The starting design was a 116-residue nanobody (VHH) modelled against a bacterial globin domain-containing protein. Every structure and every change in binding described here came from computation, and none was checked by experiment. Residues are numbered sequentially along each chain, without an antibody numbering scheme.

Target sequence: MRPEQIELVRKTFAKIQPVSYKAAEMFYRHLFETDPSLRQLFKRDIKKQGRMLMQMIDFAVKGLDDPEIILPAIQALGKRHVGYGVKEEHYETVGNALLWTLEQGLGDAFTLEVKEAWSEAYKLLAGVMIEAASGSKCT

Starting design: EVQLVESGGGLVQPGRSLTLSCAASGFISGILMAGWYRQAPGKQRELVAAIYKELTVYADSVKGRFTISRDNAKNSIYLQMNSLRPEDTALYYCAAKAEGERRTYWGQGTQVTVSS

The predicted pose of the binder on its target:
Amino acid sequence: MRPEQIELVRKTFAKIQPVSYKAAEMFYRHLFETDPSLRQLFKRDIKKQGRMLMQMIDFAVKGLDDPEIILPAIQALGKRHVGYGVKEEHYETVGNALLWTLEQGLGDAFTLEVKEAWSEAYKLLAGVMIEAASGSKCT
Amino acid sequence: EVQLVESGGGLVQPGRSLTLSCAASGFISGILMAGWYRQAPGKQRELVAAIYKELTVYADSVKGRFTISRDNAKNSIYLQMNSLRPEDTALYYCAAKAEGERRTYWGQGTQVTVSS
Repeated sequence: MRPEQIELVRKTFAKIQPVSYKAAEMFYRHLFETDPSLRQLFKRDIKKQGRMLMQMIDFAVKGLDDPEIILPAIQALGKRHVGYGVKEEHYETVGNALLWTLEQGLGDAFTLEVKEAWSEAYKLLAGVMIEAASGSKCT
Repeated sequence: EVQLVESGGGLVQPGRSLTLSCAASGFISGILMAGWYRQAPGKQRELVAAIYKELTVYADSVKGRFTISRDNAKNSIYLQMNSLRPEDTALYYCAAKAEGERRTYWGQGTQVTVSS
């Protein structure tokens, strides 16, 4: 990602954080409307899972310019998700739901450049998680 | 001045427990995110555990045996290490990001040796 894309992601995420509870609720509603079978991967308190999702995104966003601390943690998250039954195709569905949620929350601020920046950020992070998940199958 | 100081390392027998502590000083706005990393001789430094708010992440090799925690009032990060194995032998580093800062701070490390 280019430095300006990283800044766009951080700037626009800061706008979402004050309404993060509502954003997480919209995300899960849209995700389950798109693919009802995903409910089995989210087995508990949707409110807690929403907080954890927003904290995971915030963790990733805050570490985009300092990969030394964040990259190993993202790899470990990818490996952990294999144990939950998360598959490669689930990352695409989740990514589309995330972009939709950002569009709803940002409105006019969700420009083409912002969408592109978030798409690149998500592809990078999901790619790291998917690659790490493939390597963990040997153990 | 911002500083991370690890303590609690030592020589222990396999199967025993240790608790590592990391005291953060100079983090005026508090600790944003933190982690424990380790490096054995001749190997690359690897993640052991990370913590951000309620999010915790563990390496596969330590999952179920190690627990990361933090005490915001003391600006401290802890690693409870149970059921220690010889392969856990390494120099253990604390790393943290302060609120409002972009850089990561690292401690000098504390040695953990698991041997009969």

The nanobody sat on a mostly helical face of the target. Its CDR2 residues Y52 to L55 lay along target R51, M52, Q55, M56, D58 and F59, with CDR1 alongside at target F59 and K62. Binder Y37, L47 and V57 covered target I69, P72, A73 and L77, while CDR3 reached the acidic target loop at D65 and D66. Each mutant was made from, and compared with, the current lead, initially this design.

The first mutant combined A95->S and R102->G in CDR3, and predicted binding was essentially unchanged. Serine, like alanine, only grazed target I69. Glycine gave up the arginine's salt bridges to target E7 and D65, but also removed a positive charge near target R10, which may have offset the loss. Neither substitution was kept.

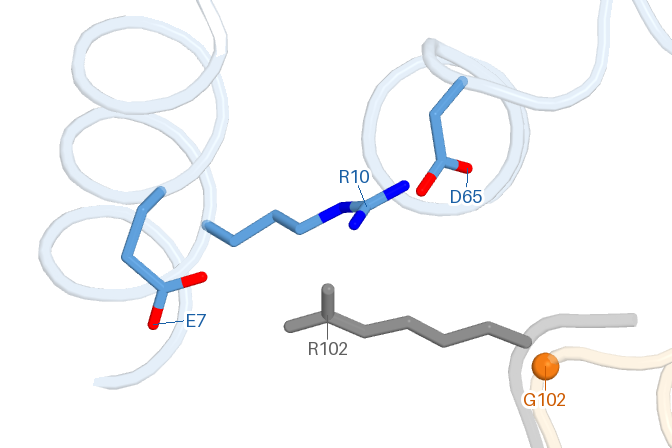
R102->G is shown with the old side chain in gray, the new residue in orange and target E7, R10 and D65 in blue. Each close-up shows one of several predicted models, with close polar atoms joined by dashes; the discussion ignores those that don't recur across predictions.

R102->G alone was predicted to be tolerated, with no gain, and was set aside. Glycine made only marginal contact with target D65 and D66, while binder M33 gained contact with target K62. The arginine's salt bridges apparently contributed little on balance.

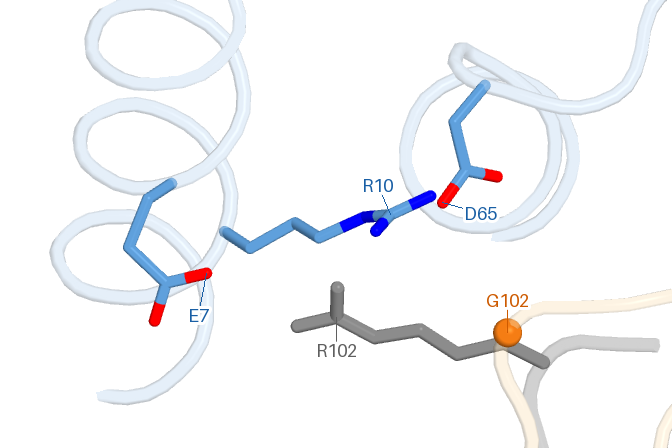
R102->G is shown beside target E7, R10 and D65.

Pairing E101->R with R102->K also left predicted binding about the same, and the current lead stood. Neither residue at binder position 101 held a steady contact. The lysine lost the arginine's salt bridges and merely brushed target D66, and binder M33 again reached target K62.

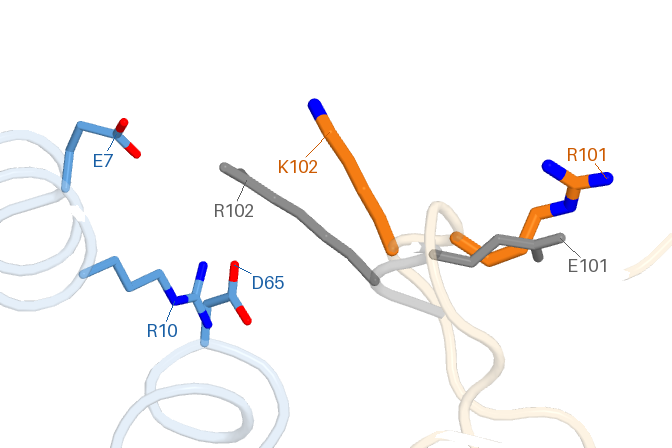
E101->R and R102->K are shown with target E7, R10 and D65.

Y52->L in CDR2 was disfavored by the calculation and dropped. The tyrosine had hydrogen-bonded to target D58 and rested against both D58 and F59, whereas the mutant could not be placed reliably on the target. Leucine has neither a flat ring nor a polar group, and this site may need one or both.

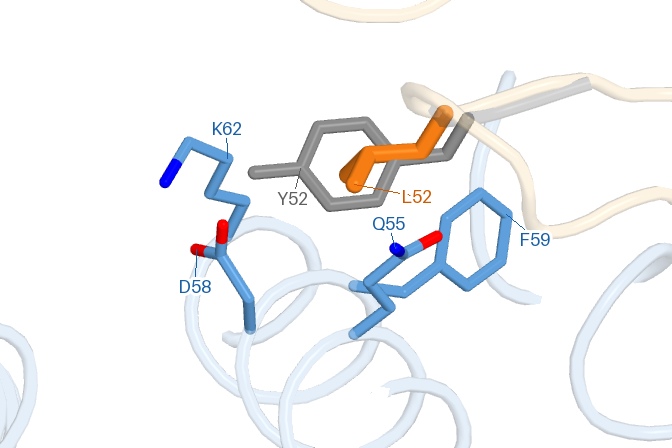
Y52->L is shown among target Q55, D58, F59 and K62.

With L55->F in CDR2, predicted binding was improved, and this mutant became the current lead. Leucine had touched target M52, M56 and F59. Phenylalanine kept the backbone hydrogen bond to target Q55 and lay against Q55, M56, F59 and L77. The larger ring probably filled this mostly hydrophobic patch better, outweighing losses that included the backbone hydrogen bond from binder T56 to target R80.

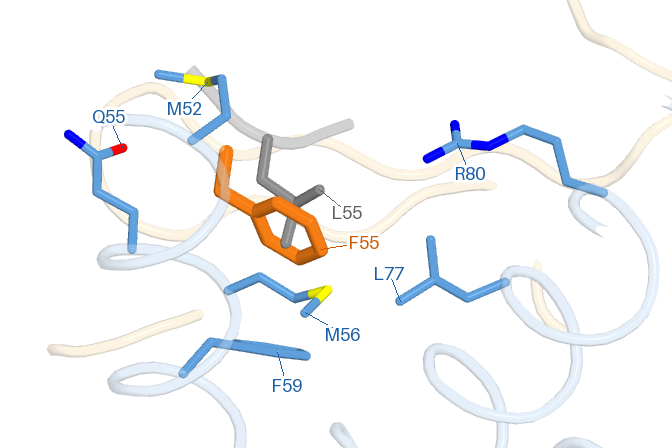
L55->F is shown with target M52, Q55, M56, F59, L77 and R80.

The mutant carrying K53->N in CDR2 and T104->F in CDR3 was a poorer predicted binder and was not kept. Asparagine lost the lysine's salt bridge to target D58 and most of its contact with Q55. Phenylalanine retained the backbone hydrogen bond to target D66 and contact with I69, but lost the threonine's side-chain hydrogen bond to D66 and its contact with E68. Either polar loss could have been responsible.

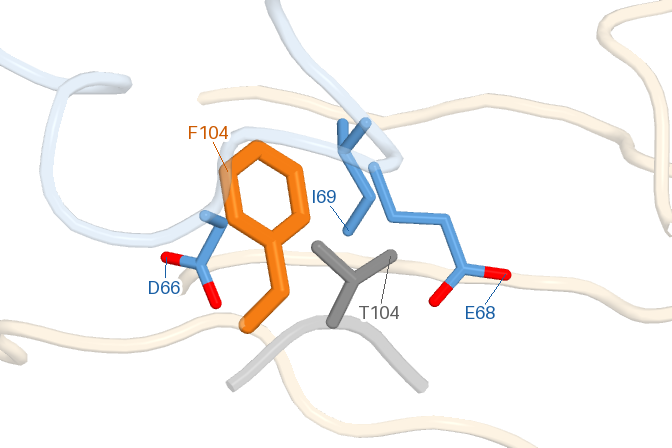
T104->F is shown next to target D66, E68 and I69.

Y52->H was favored by the calculation and joined F55 in the current lead. Histidine made the same contacts as tyrosine, hydrogen-bonding to target D58 and lying against D58 and F59, so the contacts alone did not explain the gain. A smaller ring that can still hydrogen-bond may simply have fitted more comfortably.

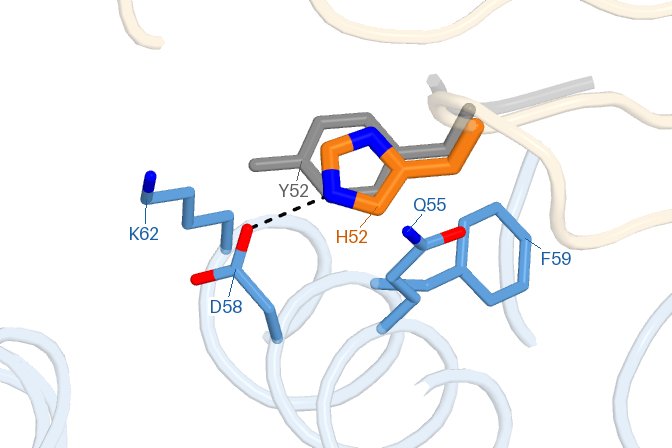
Y52->H is shown among target Q55, D58, F59 and K62.

When K97->D and R102->K were made together in CDR3, predicted binding was much weaker, and both were discarded. Binder K97, paired with target D66 at the start, formed a salt bridge with D65 in the current lead. Aspartate replaced that attraction with a negative charge close to target D66. Binder K102 lost the bridges to target E7 and D65, and binder T104 lost its backbone hydrogen bond to target D66. Repulsion from the acidic loop was a plausible cause, although K97->D was not tested alone.

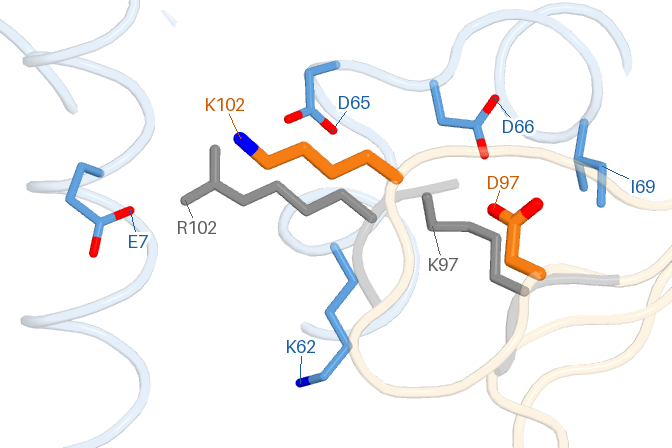
K97->D and R102->K are shown with target E7, K62, D65, D66 and I69.

T104->H made no appreciable difference to predicted binding and was not adopted. Histidine preserved the threonine's backbone and side-chain hydrogen bonds to target D66 and its contact with I69. Nearby, binder K97 exchanged its salt bridge with target D65 for a hydrogen bond to the backbone of target K62, apparently at little net cost.

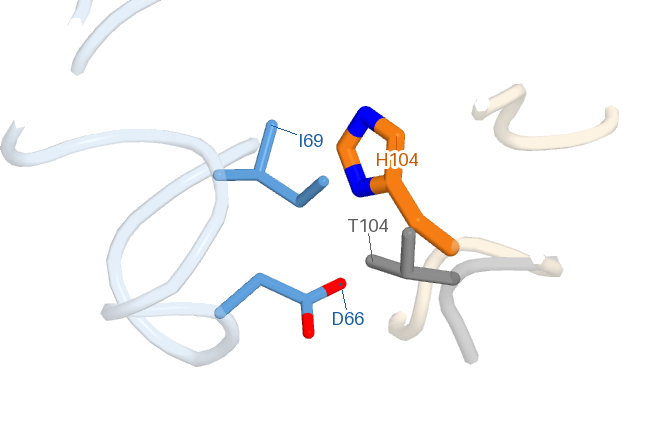
T104->H is shown beside target D66 and I69.

Combining L32->V in CDR1 with V57->A in CDR2 sharply reduced predicted binding, so the current lead stayed. Binder V32 still met target K62, but A57 only skimmed target A73 and R80, where valine had sat against A73 and A76. Polar links from binder K97, T104 and W106 to the acidic target loop were also lost. Poorer hydrophobic coverage at position 57 may have mattered, but the two substitutions were not separated.

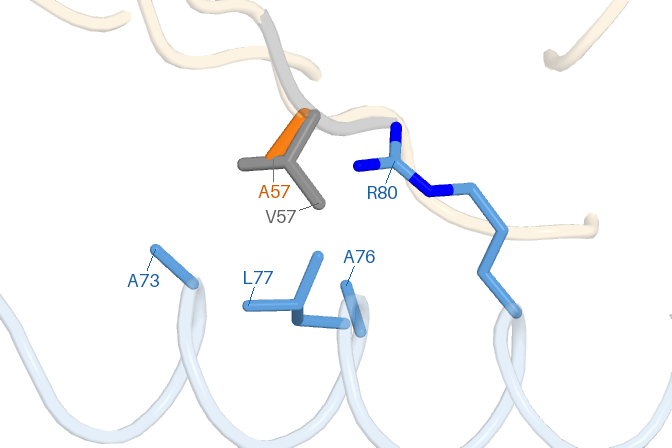
V57->A is shown facing target A73, A76, L77 and R80.

F55->Y gave weaker predicted binding and was rejected. Tyrosine held the backbone hydrogen bond to target Q55 and the contacts with Q55, M56 and F59, but no longer reached L77. Binder V57 also lost target A76. The added hydroxyl probably suited these nonpolar surroundings poorly and may have shifted the ring.

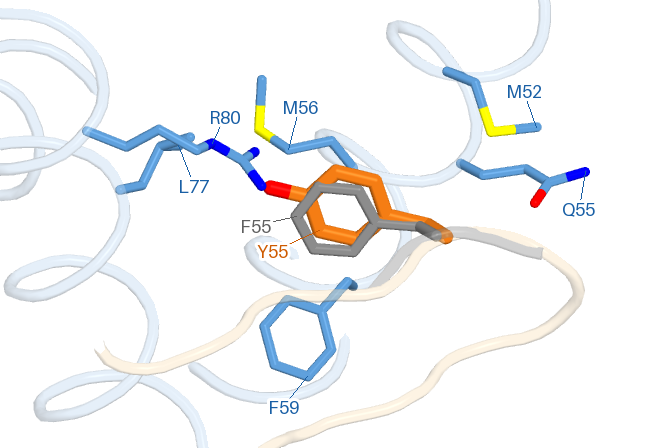
F55->Y is shown with target M52, Q55, M56, F59, L77 and R80.

A50->K with F55->W, both in CDR2, was predicted to be severely damaging and was not carried forward. No dependable binding arrangement emerged for the mutant. Binder A50 had sat just within reach of target F59 and A73, where a long charged side chain might be hard to accommodate. Tryptophan might equally have been too bulky for the patch at target M56 and F59.

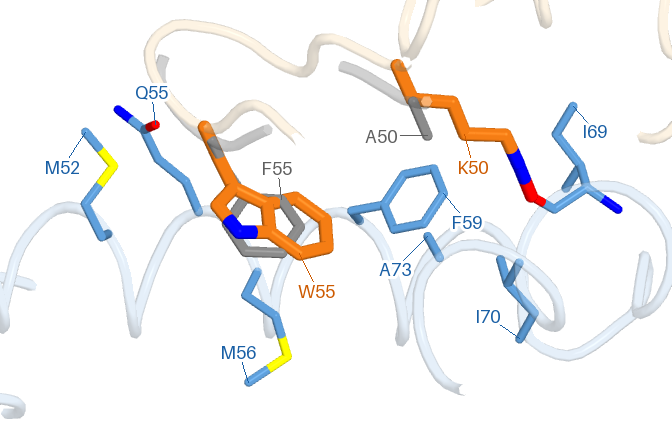
A50->K and F55->W are shown with target M52, Q55, M56, F59, I69, I70 and A73.

E101->R and R102->K, now made alongside H52 and F55, produced a better predicted binder, and both entered the current lead. Binder position 101 still had no stable partner. Lysine at 102 stayed against target D65, without the arginine's salt bridges or its closeness to target R10. Binder K63 and T104 gained contacts with target R80 and E68 respectively, while binder V57 lost target A76. A more positive CDR3 may have suited the acidic loop, but the contacts did not clearly explain why the same pair had been neutral earlier.

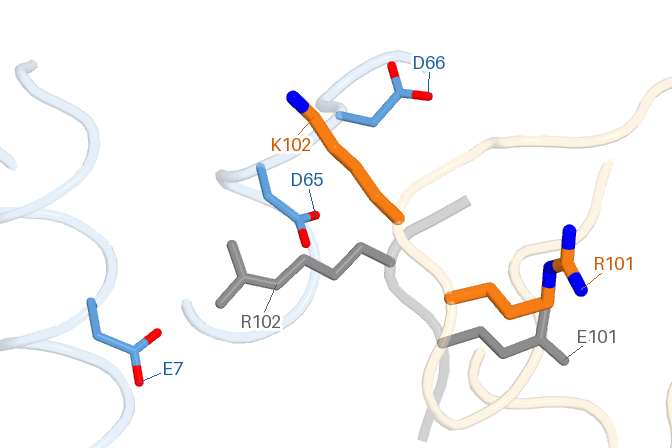
E101->R and R102->K are shown with target E7, D65 and D66.

A34->V in CDR1 was strongly disfavored by the calculation and was left out. Alanine had lightly touched target I69, whereas valine made no lasting contact, and neighboring binder M33 lost I69 too. New interactions, including a salt bridge from binder R45 to target E68, did not compensate. The branched side chain may have disturbed the nanobody's own packing and changed how it sat.

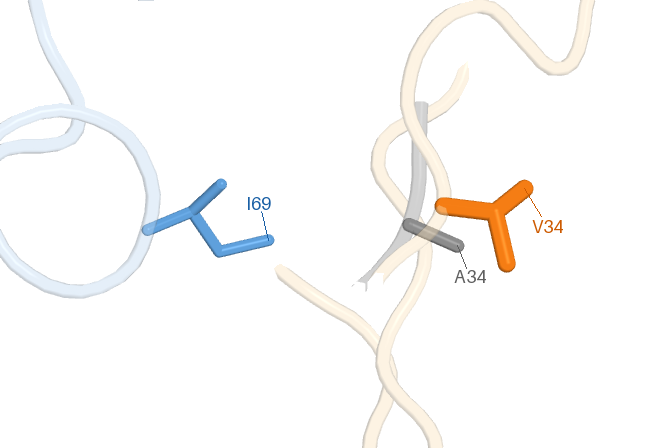
A34->V is shown near target I69.

The reversion H52->Y reduced predicted binding, so histidine stayed. Tyrosine kept the interactions with target D58 and F59 and even added a hydrogen bond to K62, while binder K63 lost its packing against target R80. The result agreed with the earlier preference for histidine and showed that an extra modelled hydrogen bond need not bring a gain.

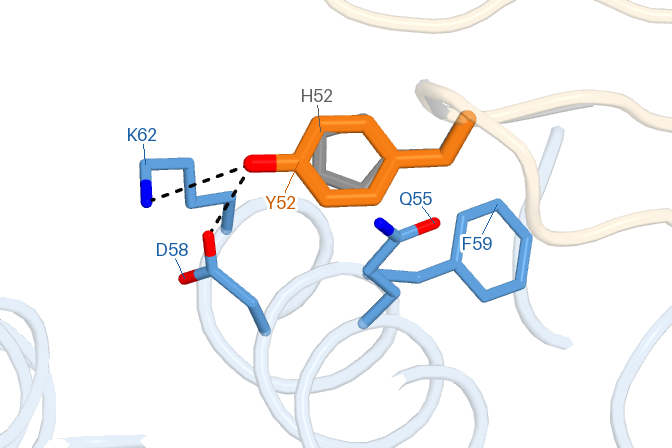
H52->Y is shown among target Q55, D58, F59 and K62.

F55->Q made a far poorer predicted binder and was discarded. The mutant's position on the target was too uncertain to assign contacts. A flexible, polar amide was presumably a poor replacement for the ring that had covered target M56 and F59.

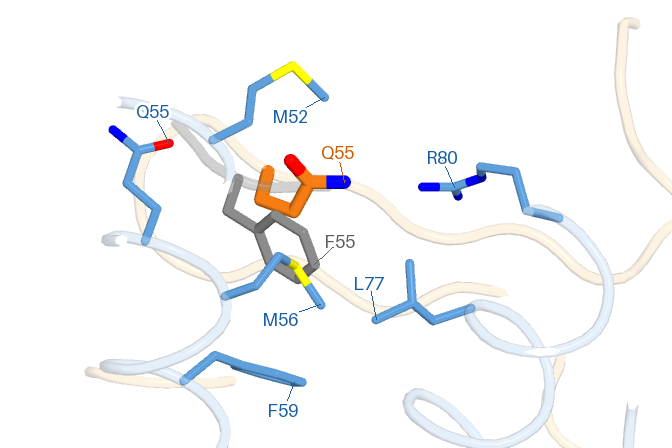
F55->Q is shown with target M52, Q55, M56, F59, L77 and R80.

After F55->I, predicted binding was greatly reduced, and phenylalanine was retained. Isoleucine touched target M52, Q55 and M56, but lost F59 and the backbone hydrogen bond to Q55. Binder K102 and T104 also lost their contacts with target D65 and E68 respectively. Hydrophobicity alone seemed insufficient, and branching close to the backbone may have prevented the loop from seating.

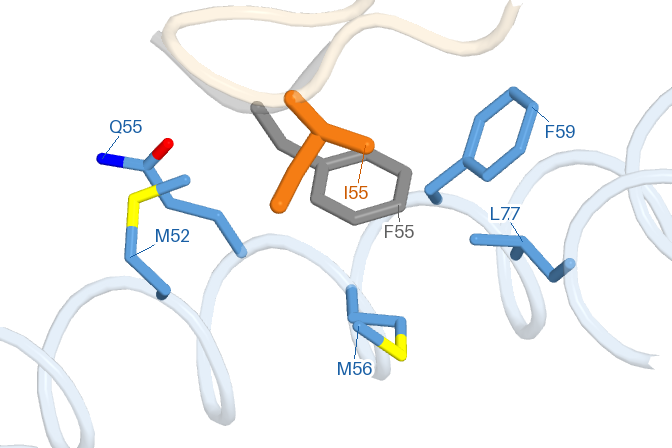
F55->I is shown with target M52, Q55, M56, F59 and L77.

The best design overall carried Y52->H, L55->F, E101->R and R102->K. Its predicted binding was far stronger than that of the starting design, and its interface was modelled with confidence.

Final design: EVQLVESGGGLVQPGRSLTLSCAASGFISGILMAGWYRQAPGKQRELVAAIHKEFTVYADSVKGRFTISRDNAKNSIYLQMNSLRPEDTALYYCAAKAEGRKRTYWGQGTQVTVSS

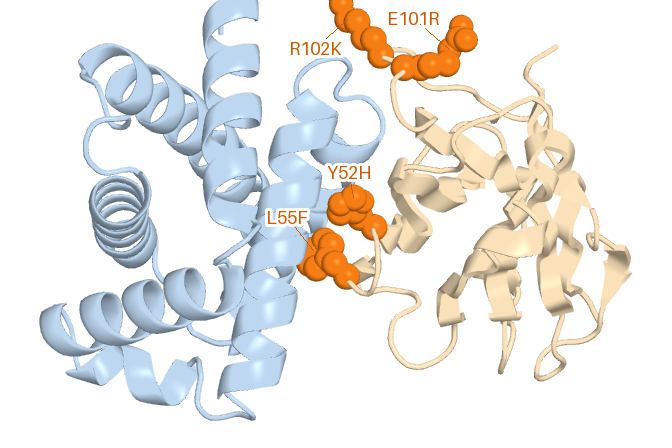
The final complex is shown with the target in pale blue, the binder in pale orange and the side chains that differ from the start as orange spheres.

On this target, the predictions favored an interface built around CDR2. Binder position 55 did best with phenylalanine against target M56 and F59, keeping its backbone hydrogen bond to Q55. Leucine, tyrosine, isoleucine and glutamine all fared worse. Binder position 52 favored a hydrogen-bonding ring beside target D58 and F59, with histidine ahead of tyrosine and leucine disfavored. Paired substitutions suggested, less firmly, keeping a positive residue at binder 53 for target D58, a hydrophobic one such as valine at 57 for target A73 and L77, and a small one at 50.

At the acidic target loop of D65, D66 and E68, the predictions favored a positive CDR3 with K97 and, once H52 and F55 were present, the R101 and K102 pair. Binder position 104 accepted threonine or histidine, both able to hydrogen-bond to target D66, and the salt bridges of binder R102 appeared dispensable. The calculations argued against enlarging binder A34 to valine and against polar or beta-branched residues at 55. With the caution due to paired substitutions, they also argued against tryptophan at 55 and an acidic residue at 97.